# Minibinder variants against limonene 1,2-epoxide hydrolase

A binder for this site on limonene 1,2-epoxide hydrolase from Actinomycetes has to cover a chemically mixed surface. Helices, strands and loops bring aliphatic and aromatic side chains together with arginines, hydroxyl groups and backbone amides. The problem is to displace water from this surface at an acceptable cost, using side chains that also suit the binder's own fold.

Target sequence: MSEDSTTIPASGSSIVTVQSFLDALTSGELDAATDLLTDDIAWHNTSLPTVRGRSRVRGMLHGMARPWVGFEVVTHHIATDGDVVLTERTDIFRLGPVEIGFWVCGTFHLRDGRIAVWDDHFSPGNMALGALRGLLHAVTGRRAVAA

Starting design, a helical minibinder of 94 residues: MNKEEIKKLFKNIIDLLKDLALMKADDDEEKRDLRRLFKALRNNVDNEASEESIKEFKRAFNGYASKAGPDKGLILMLVAIIFASFVIIMELMR

Here is the predicted structure of the unmutated complex.
């Protein structure tokens, strides 16, 4: 691909950048994903301390990487308001046979074509129920728990 | 899944969560408390949710939780879910 991300137009390019970031996370291309972040990135999760700095975010992502761990993002809706991108997603952690899905509403603030703020909001209760369902389903069979 | 496969799955998940929790720990006291907590959680798996291992986990959990700030709620919730799920599964297999 000969296109250069440093020449991306403002609003349409913001959506493309965020989608590329989420796609890179899903494909396990963690260096490609973190290349889309500013050096001073702030990664917010309302239930967790903010992670600041691209090297720290990259370190956390690589620290979670195991051959038996997967991550997938299913984007339901994506929209932009200037330099802000709004997403409605389902994030899915795969831990061997365990699948943990939970709903996420996340905002991204872009600066100079890179993500400067990654601000995810999710229900801790929903994540907890997803984790319980995933564990029980993996032990008893893929579809038995959902009934 | 047989019991040994279930125990291996839970130990893998426990070890991953321990590593992530230690990366986010504020100081050496918190790291020490987290290591005690995850050791108790792992022992509960090794001992197949024995009455004694459940008591040991509850002590370690309450010890960490009493000191944890509001920013540690997700870690505590995930630890509690892992513990409860394993206990439930062992009861169902009796």
């Amino acid at each position: 691909m000969s296109e250069d991300s440093t020449t991306i137009p403002a609003s349409g390019s913001s959506i493309v950048t965020v989608q590329s970031f989420l796609d890179a996370l899903t494909s396990g291309e963690l260096d490609a994903a973190t290349d889309l972040l500013t050096d001073d990135i702030a990664w917010h999760n309302t239930s967790l301390p903010t992670v600041r700095g691209r090297s720290r975010v990259r370190g956390m992502l690589h620290g979670m990487a195991r051959p038996w761990v997967g991550f997938e993002v299913v984007t339901h809706h994506i929209a932009t308001d200037g330099d802000v991108v709004l997403t409605e997603r389902t994030d899915i952690f795969r831990l061997g046979p365990v699948e943990i899905g939970f709903w996420v509403c996340g905002t991204f603030h872009l600066r100079d074509g890179r993500i400067a703020v990654w601000d995810d909001h999710f229900s801790p209760g929903n994540m907890a129920l997803g984790a319980l369902r995933g564990l029980l389903h993996a032990v008893t069979g893929r579809r038995a728990v959902a009934a | 899944m047989n019991k040994e496969e279930i125990k291996k799955l839970f130990k893998n998940i426990i070890d991953l969560l321990k590593d992530l929790a230690l990366m986010k720990a504020d100081d050496d006291e918190e790291k020490r408390d987290l290591r005690r907590l995850f050791k108790a959680l792992r022992n509960n798996v090794d001992n197949e949710a024995s009455e004694e291992s459940i008591k040991e986990f509850k002590r370690a959990f309450n010890g960490y939780a009493s000191k944890a700030g509001p920013d540690k709620g997700l870690i505590l919730m995930l630890v509690a879910i892992i513990f409860a799920s394993f206990v439930i599964i062992m009861e169902l297999m009796r």

All structures and binding outcomes described here are computed, not measured. Each design is made from, and compared with, the best sequence up to that point, called the working design.

## The binder's N-terminus and helix 1

Design 1 changes N to W at position 12 and is predicted to be deleterious. The mutation replaces a small amide on helix 1 with a bulky indole. Neither this variant nor the starting design can be placed reliably on the target, so contacts cannot explain the result.

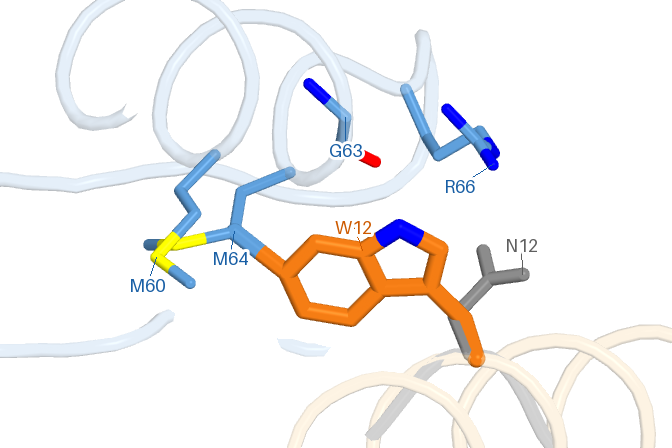
N to W at binder position 12 is shown with the old binder laid onto the new pose, the old side chain in gray, the new one in orange, and target M60, G63, M64 and R66 in blue. Each close-up shows one of several predicted models, with close polar atoms joined by dashes; the text counts only contacts that most of the models share.

Design 2, with M to W at position 1, comes out behind in the prediction. A rigid aromatic ring takes the place of a flexible thioether in the N-terminal loop. The binding mode remains uncertain, as does the cause of the decline.

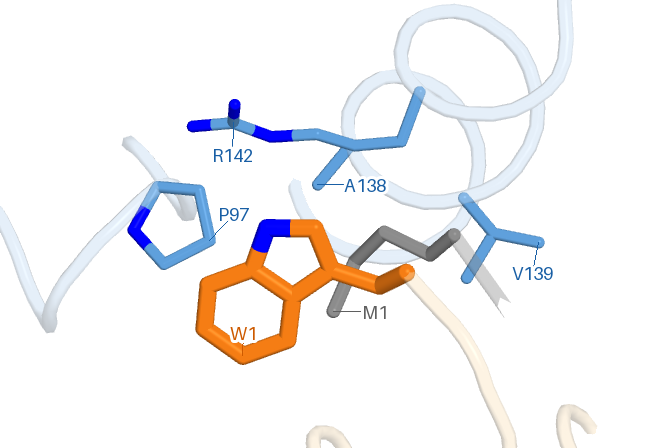
M to W at binder position 1 is shown with target P97, A138, V139 and R142.

Design 3 carries L to V at position 16 and is expected to be a weaker binder. There is no dependable pose to inspect. Valine is shorter than leucine and, being β-branched, less suited to a helix, and either property could matter in helix 1.

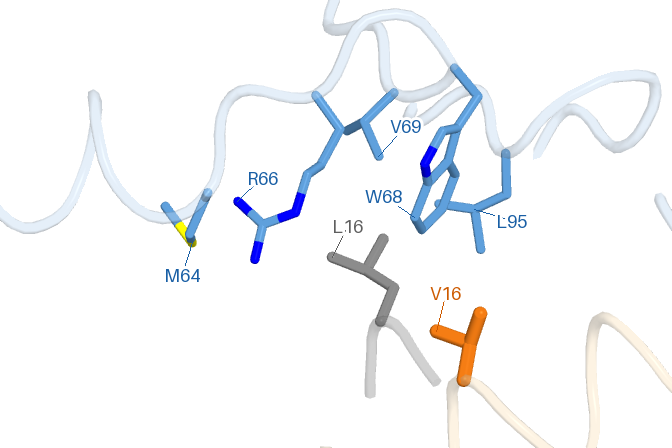
L to V at binder position 16 appears with target M64, R66, W68, V69 and L95.

In design 4, F to T at position 10 is predicted to be deleterious. Helix 1 trades a large nonpolar ring for a small hydroxyl-bearing side chain. Lost hydrophobic packing is a plausible cause, although the complex is too poorly defined to show it.

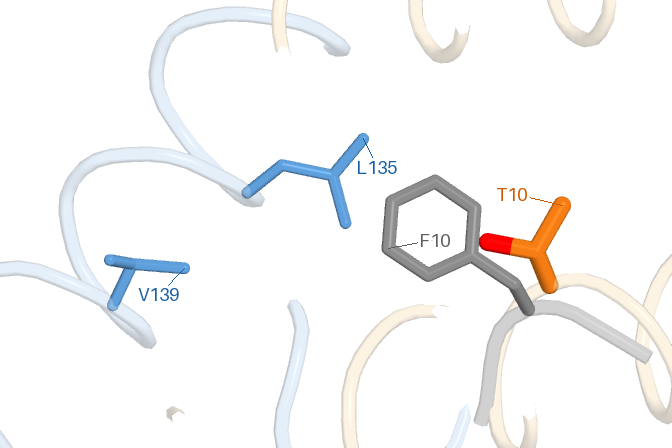
F to T at binder position 10 is drawn with target L135 and V139.

Design 5 combines I to Y at position 13 with D to E at position 19, and the prediction puts it behind. Both lie in helix 1, where the first adds a phenol and the second lengthens an acidic side chain. With the mutations made together and no trustworthy pose, neither can be singled out.

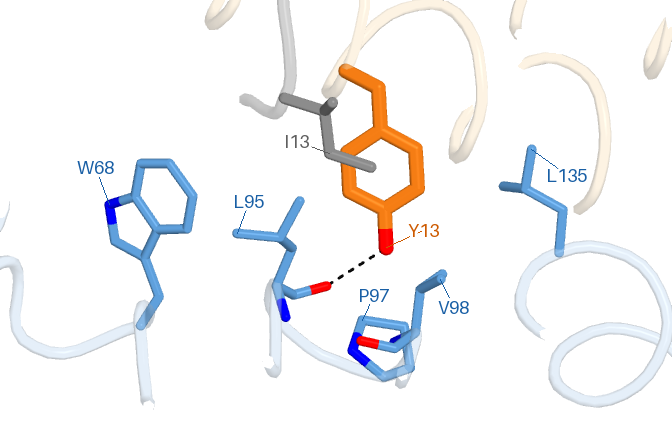
I to Y at binder position 13 is shown with target W68, L95, P97, V98 and L135.

A change of L to K at position 16, in design 6, is expected to give a weaker binder. The binder's placement is again unresolved. Lysine suits a helix well, so this result and that for valine together suggest a preference for a sizeable nonpolar side chain here.

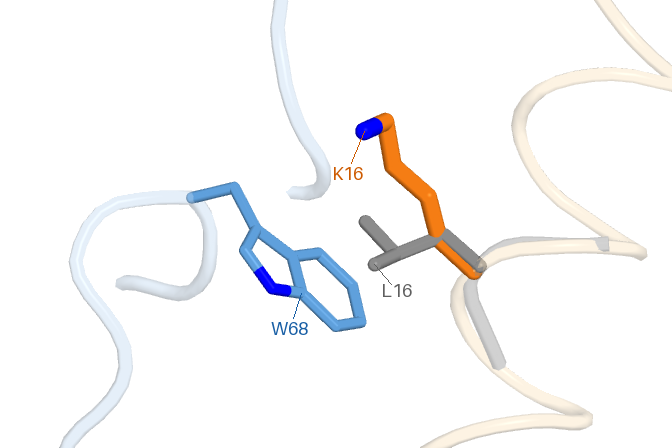
L to K at binder position 16 appears with target W68, the old binder laid onto the new pose.

Design 7 introduces L to F at position 9 and is predicted to be neutral. This helix 1 position stays hydrophobic, which may be why the larger ring is tolerated, but no clear binding mode emerges. The starting sequence remains the working design.

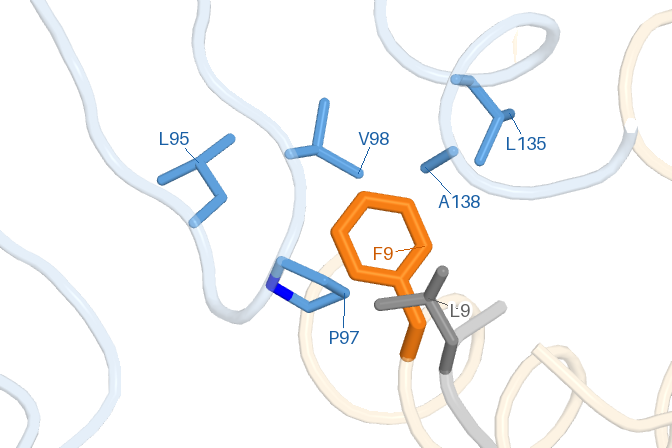
L to F at binder position 9 is drawn with target L95, P97, V98, L135 and A138.

## Helix 4, the loops and the face of helix 1

Design 8 changes A to I at position 84 and is predicted to be beneficial. The complex is now defined well enough to read its contacts, yet the new isoleucine, in helix 4, makes no consistent contact with the target. Its effect may be indirect, with the larger side chain firming up the packing of the binder's helices. This variant becomes the working design.

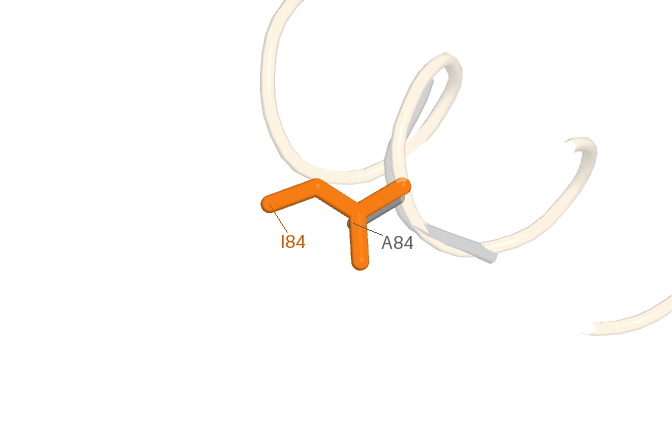
A to I at binder position 84 is shown with no target residue near enough to be drawn.

Design 9, with L to S at position 20 and D to P at position 71, comes out behind in the prediction. In the working design, binder L20 on helix 1 rests against target M64, and binder D71, in the loop before helix 4, lies against target P49. The variant loses its well-defined pose. Serine may remove a useful nonpolar contact and proline may strain the loop, but their effects cannot be separated.

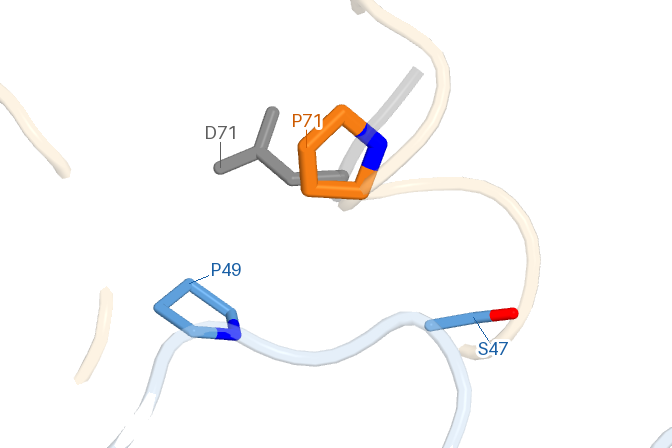
D to P at binder position 71 appears with target S47 and P49.

Design 10 pairs M to R at position 1 with D to L at position 71 and is expected to be a weaker binder. Beforehand, binder M1 just grazes target A138 and V139, while binder D71 meets target P49. Afterward, the binder cannot be placed reliably. A charged arginine may suit those nonpolar neighbors poorly, though this pair alone cannot show which mutation is responsible.

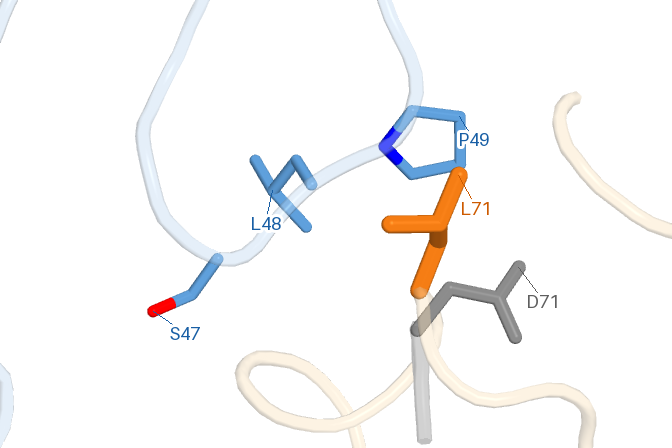
D to L at binder position 71 is drawn with target S47, L48 and P49.

In design 11, L to E at position 16 and I to N at position 81 are together predicted to be strongly deleterious. Binder L16 normally sits against target W68, and binder I81, on helix 4, against target L132. The variant has no dependable pose. Both replacements are polar, and the likely cost is that of removing their water against surfaces that offer little hydrogen bonding in return.

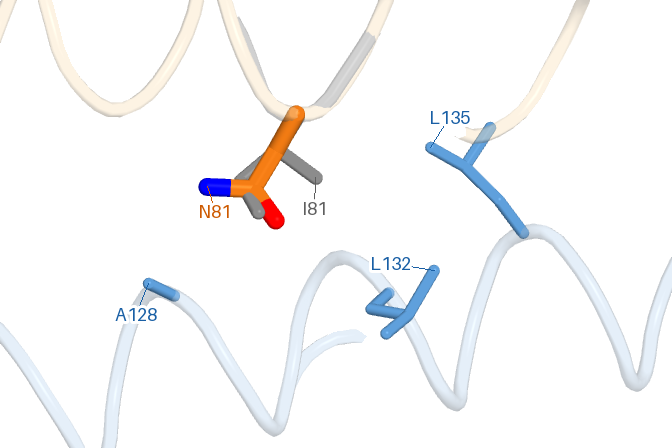
I to N at binder position 81 is shown with target A128, L132 and L135, the variant laid onto the earlier design's pose.

Design 12 carries L to I at position 9 and comes out about level in the prediction. Leucine contacts target P97 and V98, whereas isoleucine keeps only P97. As with phenylalanine earlier, the exact shape of this hydrophobic side chain seems to matter little. The working design keeps leucine.

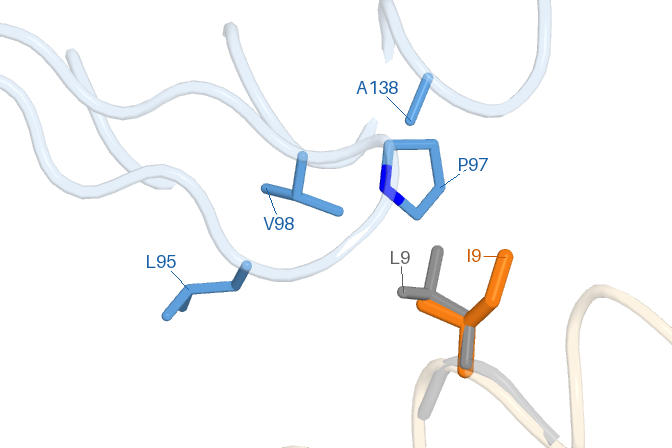
L to I at binder position 9 appears with target L95, P97, V98 and A138.

## The far end of helix 1 and the face of helix 4

Design 13 introduces K to L at position 24 and comes out far ahead in the prediction. The lysine on helix 1 contacts target P49, and leucine keeps that contact while also reaching target M60. An uncharged, branched side chain probably fits better between a proline ring and a methionine. Elsewhere, binder L16 gains contact with target R66, binder M23 forms a backbone hydrogen bond to target R56, and binder K72 settles against target P49. The mutation is carried forward.

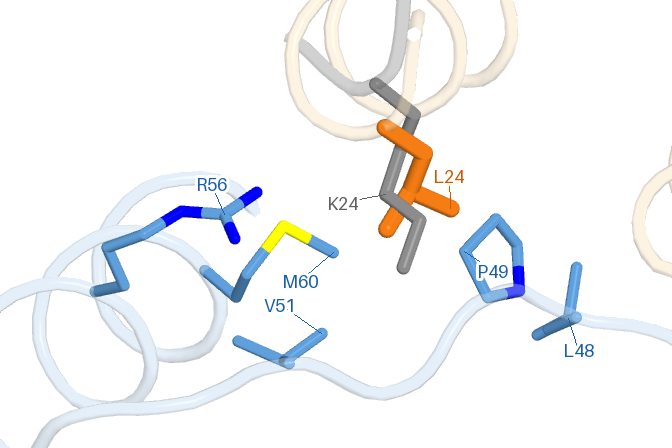
K to L at binder position 24 is drawn with target L48, P49, V51, R56 and M60.

Design 14 combines I to A at position 81 with L to R at position 92 and is expected to be a stronger binder. Binder I81 contacts target A128, A131 and L132, of which alanine retains only L132. At position 92, leucine has no regular partner on the target, and arginine just brushes target T140. Between the two sites, binder I84 now meets target L132, and binder S85 and I88 meet target L136. The smaller residue may let helix 4 lie closer to the target helix, although neither mutation is tested alone. Both enter the working design.

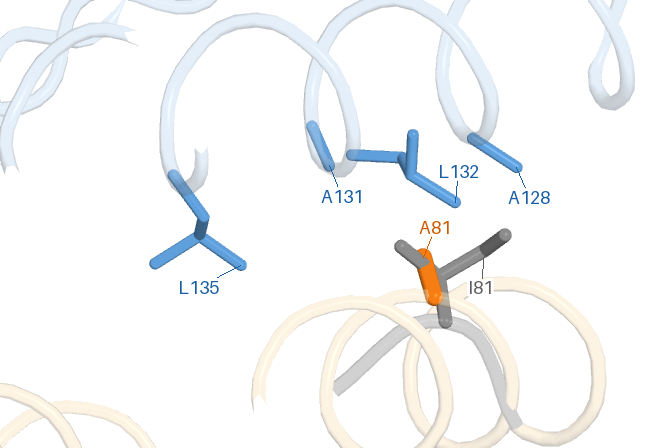
I to A at binder position 81 is shown with target A128, A131, L132 and L135.

Design 15, with M to E at position 23 and L to Q at position 24, falls far behind in the prediction. In the working design, binder M23 covers target G59 and M60 and makes its backbone hydrogen bond to target R56, while binder L24 contacts target P49 and M60. Both new residues lie against target W68 instead, and binder L16 loses target R66. This implies a shifted pose, plausibly because two polar side chains are poor partners for the patch around target M60.

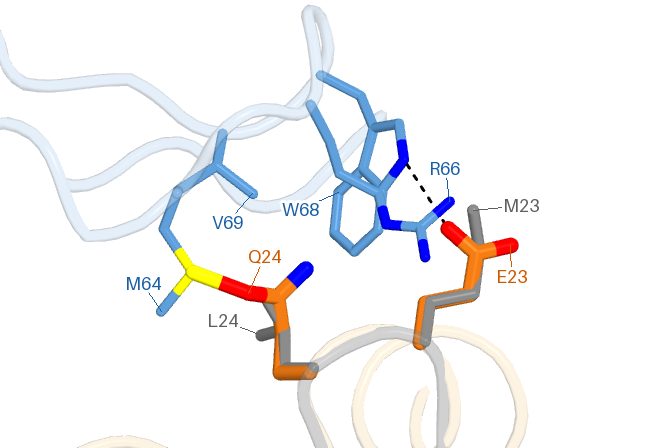
L to Q at binder position 24 and M to E at position 23 appear with target M64, R66, W68 and V69, the old binder laid onto the new pose.

## The loop before helix 4 and the middle of helix 1

In design 16, D to L at position 71 is predicted to be neutral. Leucine preserves the aspartate's contact with target P49 and adds target L48, with no evident return, so aspartate stays. The result points toward the arginine at position 1 as the liability in design 10, although the surrounding sequence has changed since then.

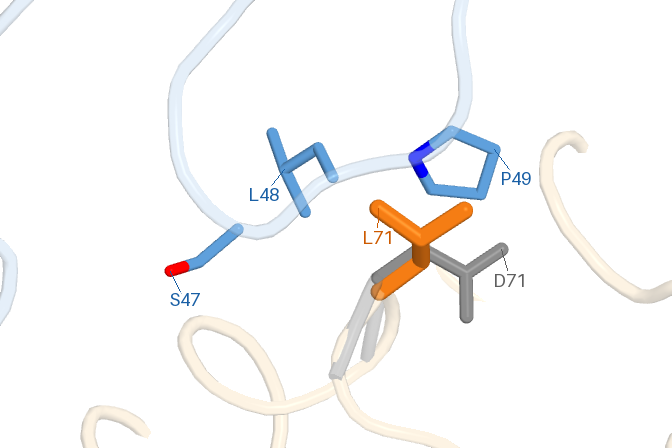
D to L at binder position 71 is shown with target S47, L48 and P49.

Design 17 pairs L to W at position 16 with P to S at position 70, and its expected binding is about unchanged. Where leucine contacts target R66 and W68, tryptophan also reaches target M64, V69, F93 and L95 and hydrogen bonds to the backbone of M64. Binder M23 gains target G63, while loop position 70 only skims target S47 with either residue. The added contacts do not explain the flat result, though a more flexible loop could be offsetting a gain. Neither mutation is kept.

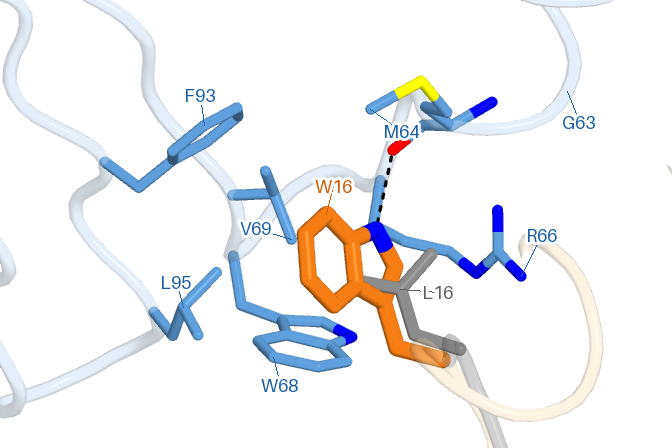
L to W at binder position 16 is drawn with target G63, M64, R66, W68, V69, F93 and L95.

## The interface as a whole

The best of the series is design 14, which comes out far ahead of the starting design in the prediction and has a confidently modelled interface. It carries K to L at position 24, I to A at position 81, A to I at position 84 and L to R at position 92.

Final sequence: MNKEEIKKLFKNIIDLLKDLALMLADDDEEKRDLRRLFKALRNNVDNEASEESIKEFKRAFNGYASKAGPDKGLILMLVAAIFISFVIIMERMR

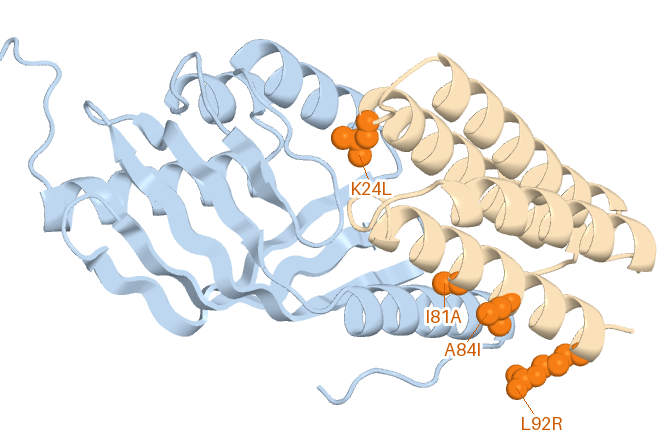
The whole final complex is shown with the target in pale blue, the binder in pale orange, and the side chains that differ from the start as orange spheres.

The predictions favor a largely nonpolar face built from two helices. On helix 1, binder L9 meets target P97 and V98, binder F10 meets target L135, and binder I13 and L16 lie against target W68. Further along, binder L20, M23 and L24 cover target M64, M60 and P49, with leucine at position 24 giving the clearest gain from a single mutation. Position 16 appears to need a sizeable hydrophobic residue, while position 9 accepts several hydrophobic shapes.

On helix 4, binder A81, I84, S85, I88 and I89 run along target L132, L135, L136 and V139. The favored arrangement has isoleucine at position 84 and a small nonpolar residue at position 81, the latter tested only alongside arginine at position 92. Binder L74 sits among target L48, F122, P124 and M127. The modelled polar contacts include a salt bridge from binder D19 to target R66 and backbone hydrogen bonds from binder G73 and L74 to target S47.

The predictions disfavor polar or charged replacements at binder positions 10, 16, 20, 23, 24 and 81, though much of that evidence comes from paired mutations. They also disfavor tryptophan at positions 1 and 12, at least in the starting sequence. Overall, they favor nonpolar side chains sized so that both helices can lie against the target, and do not reward extra contact for its own sake.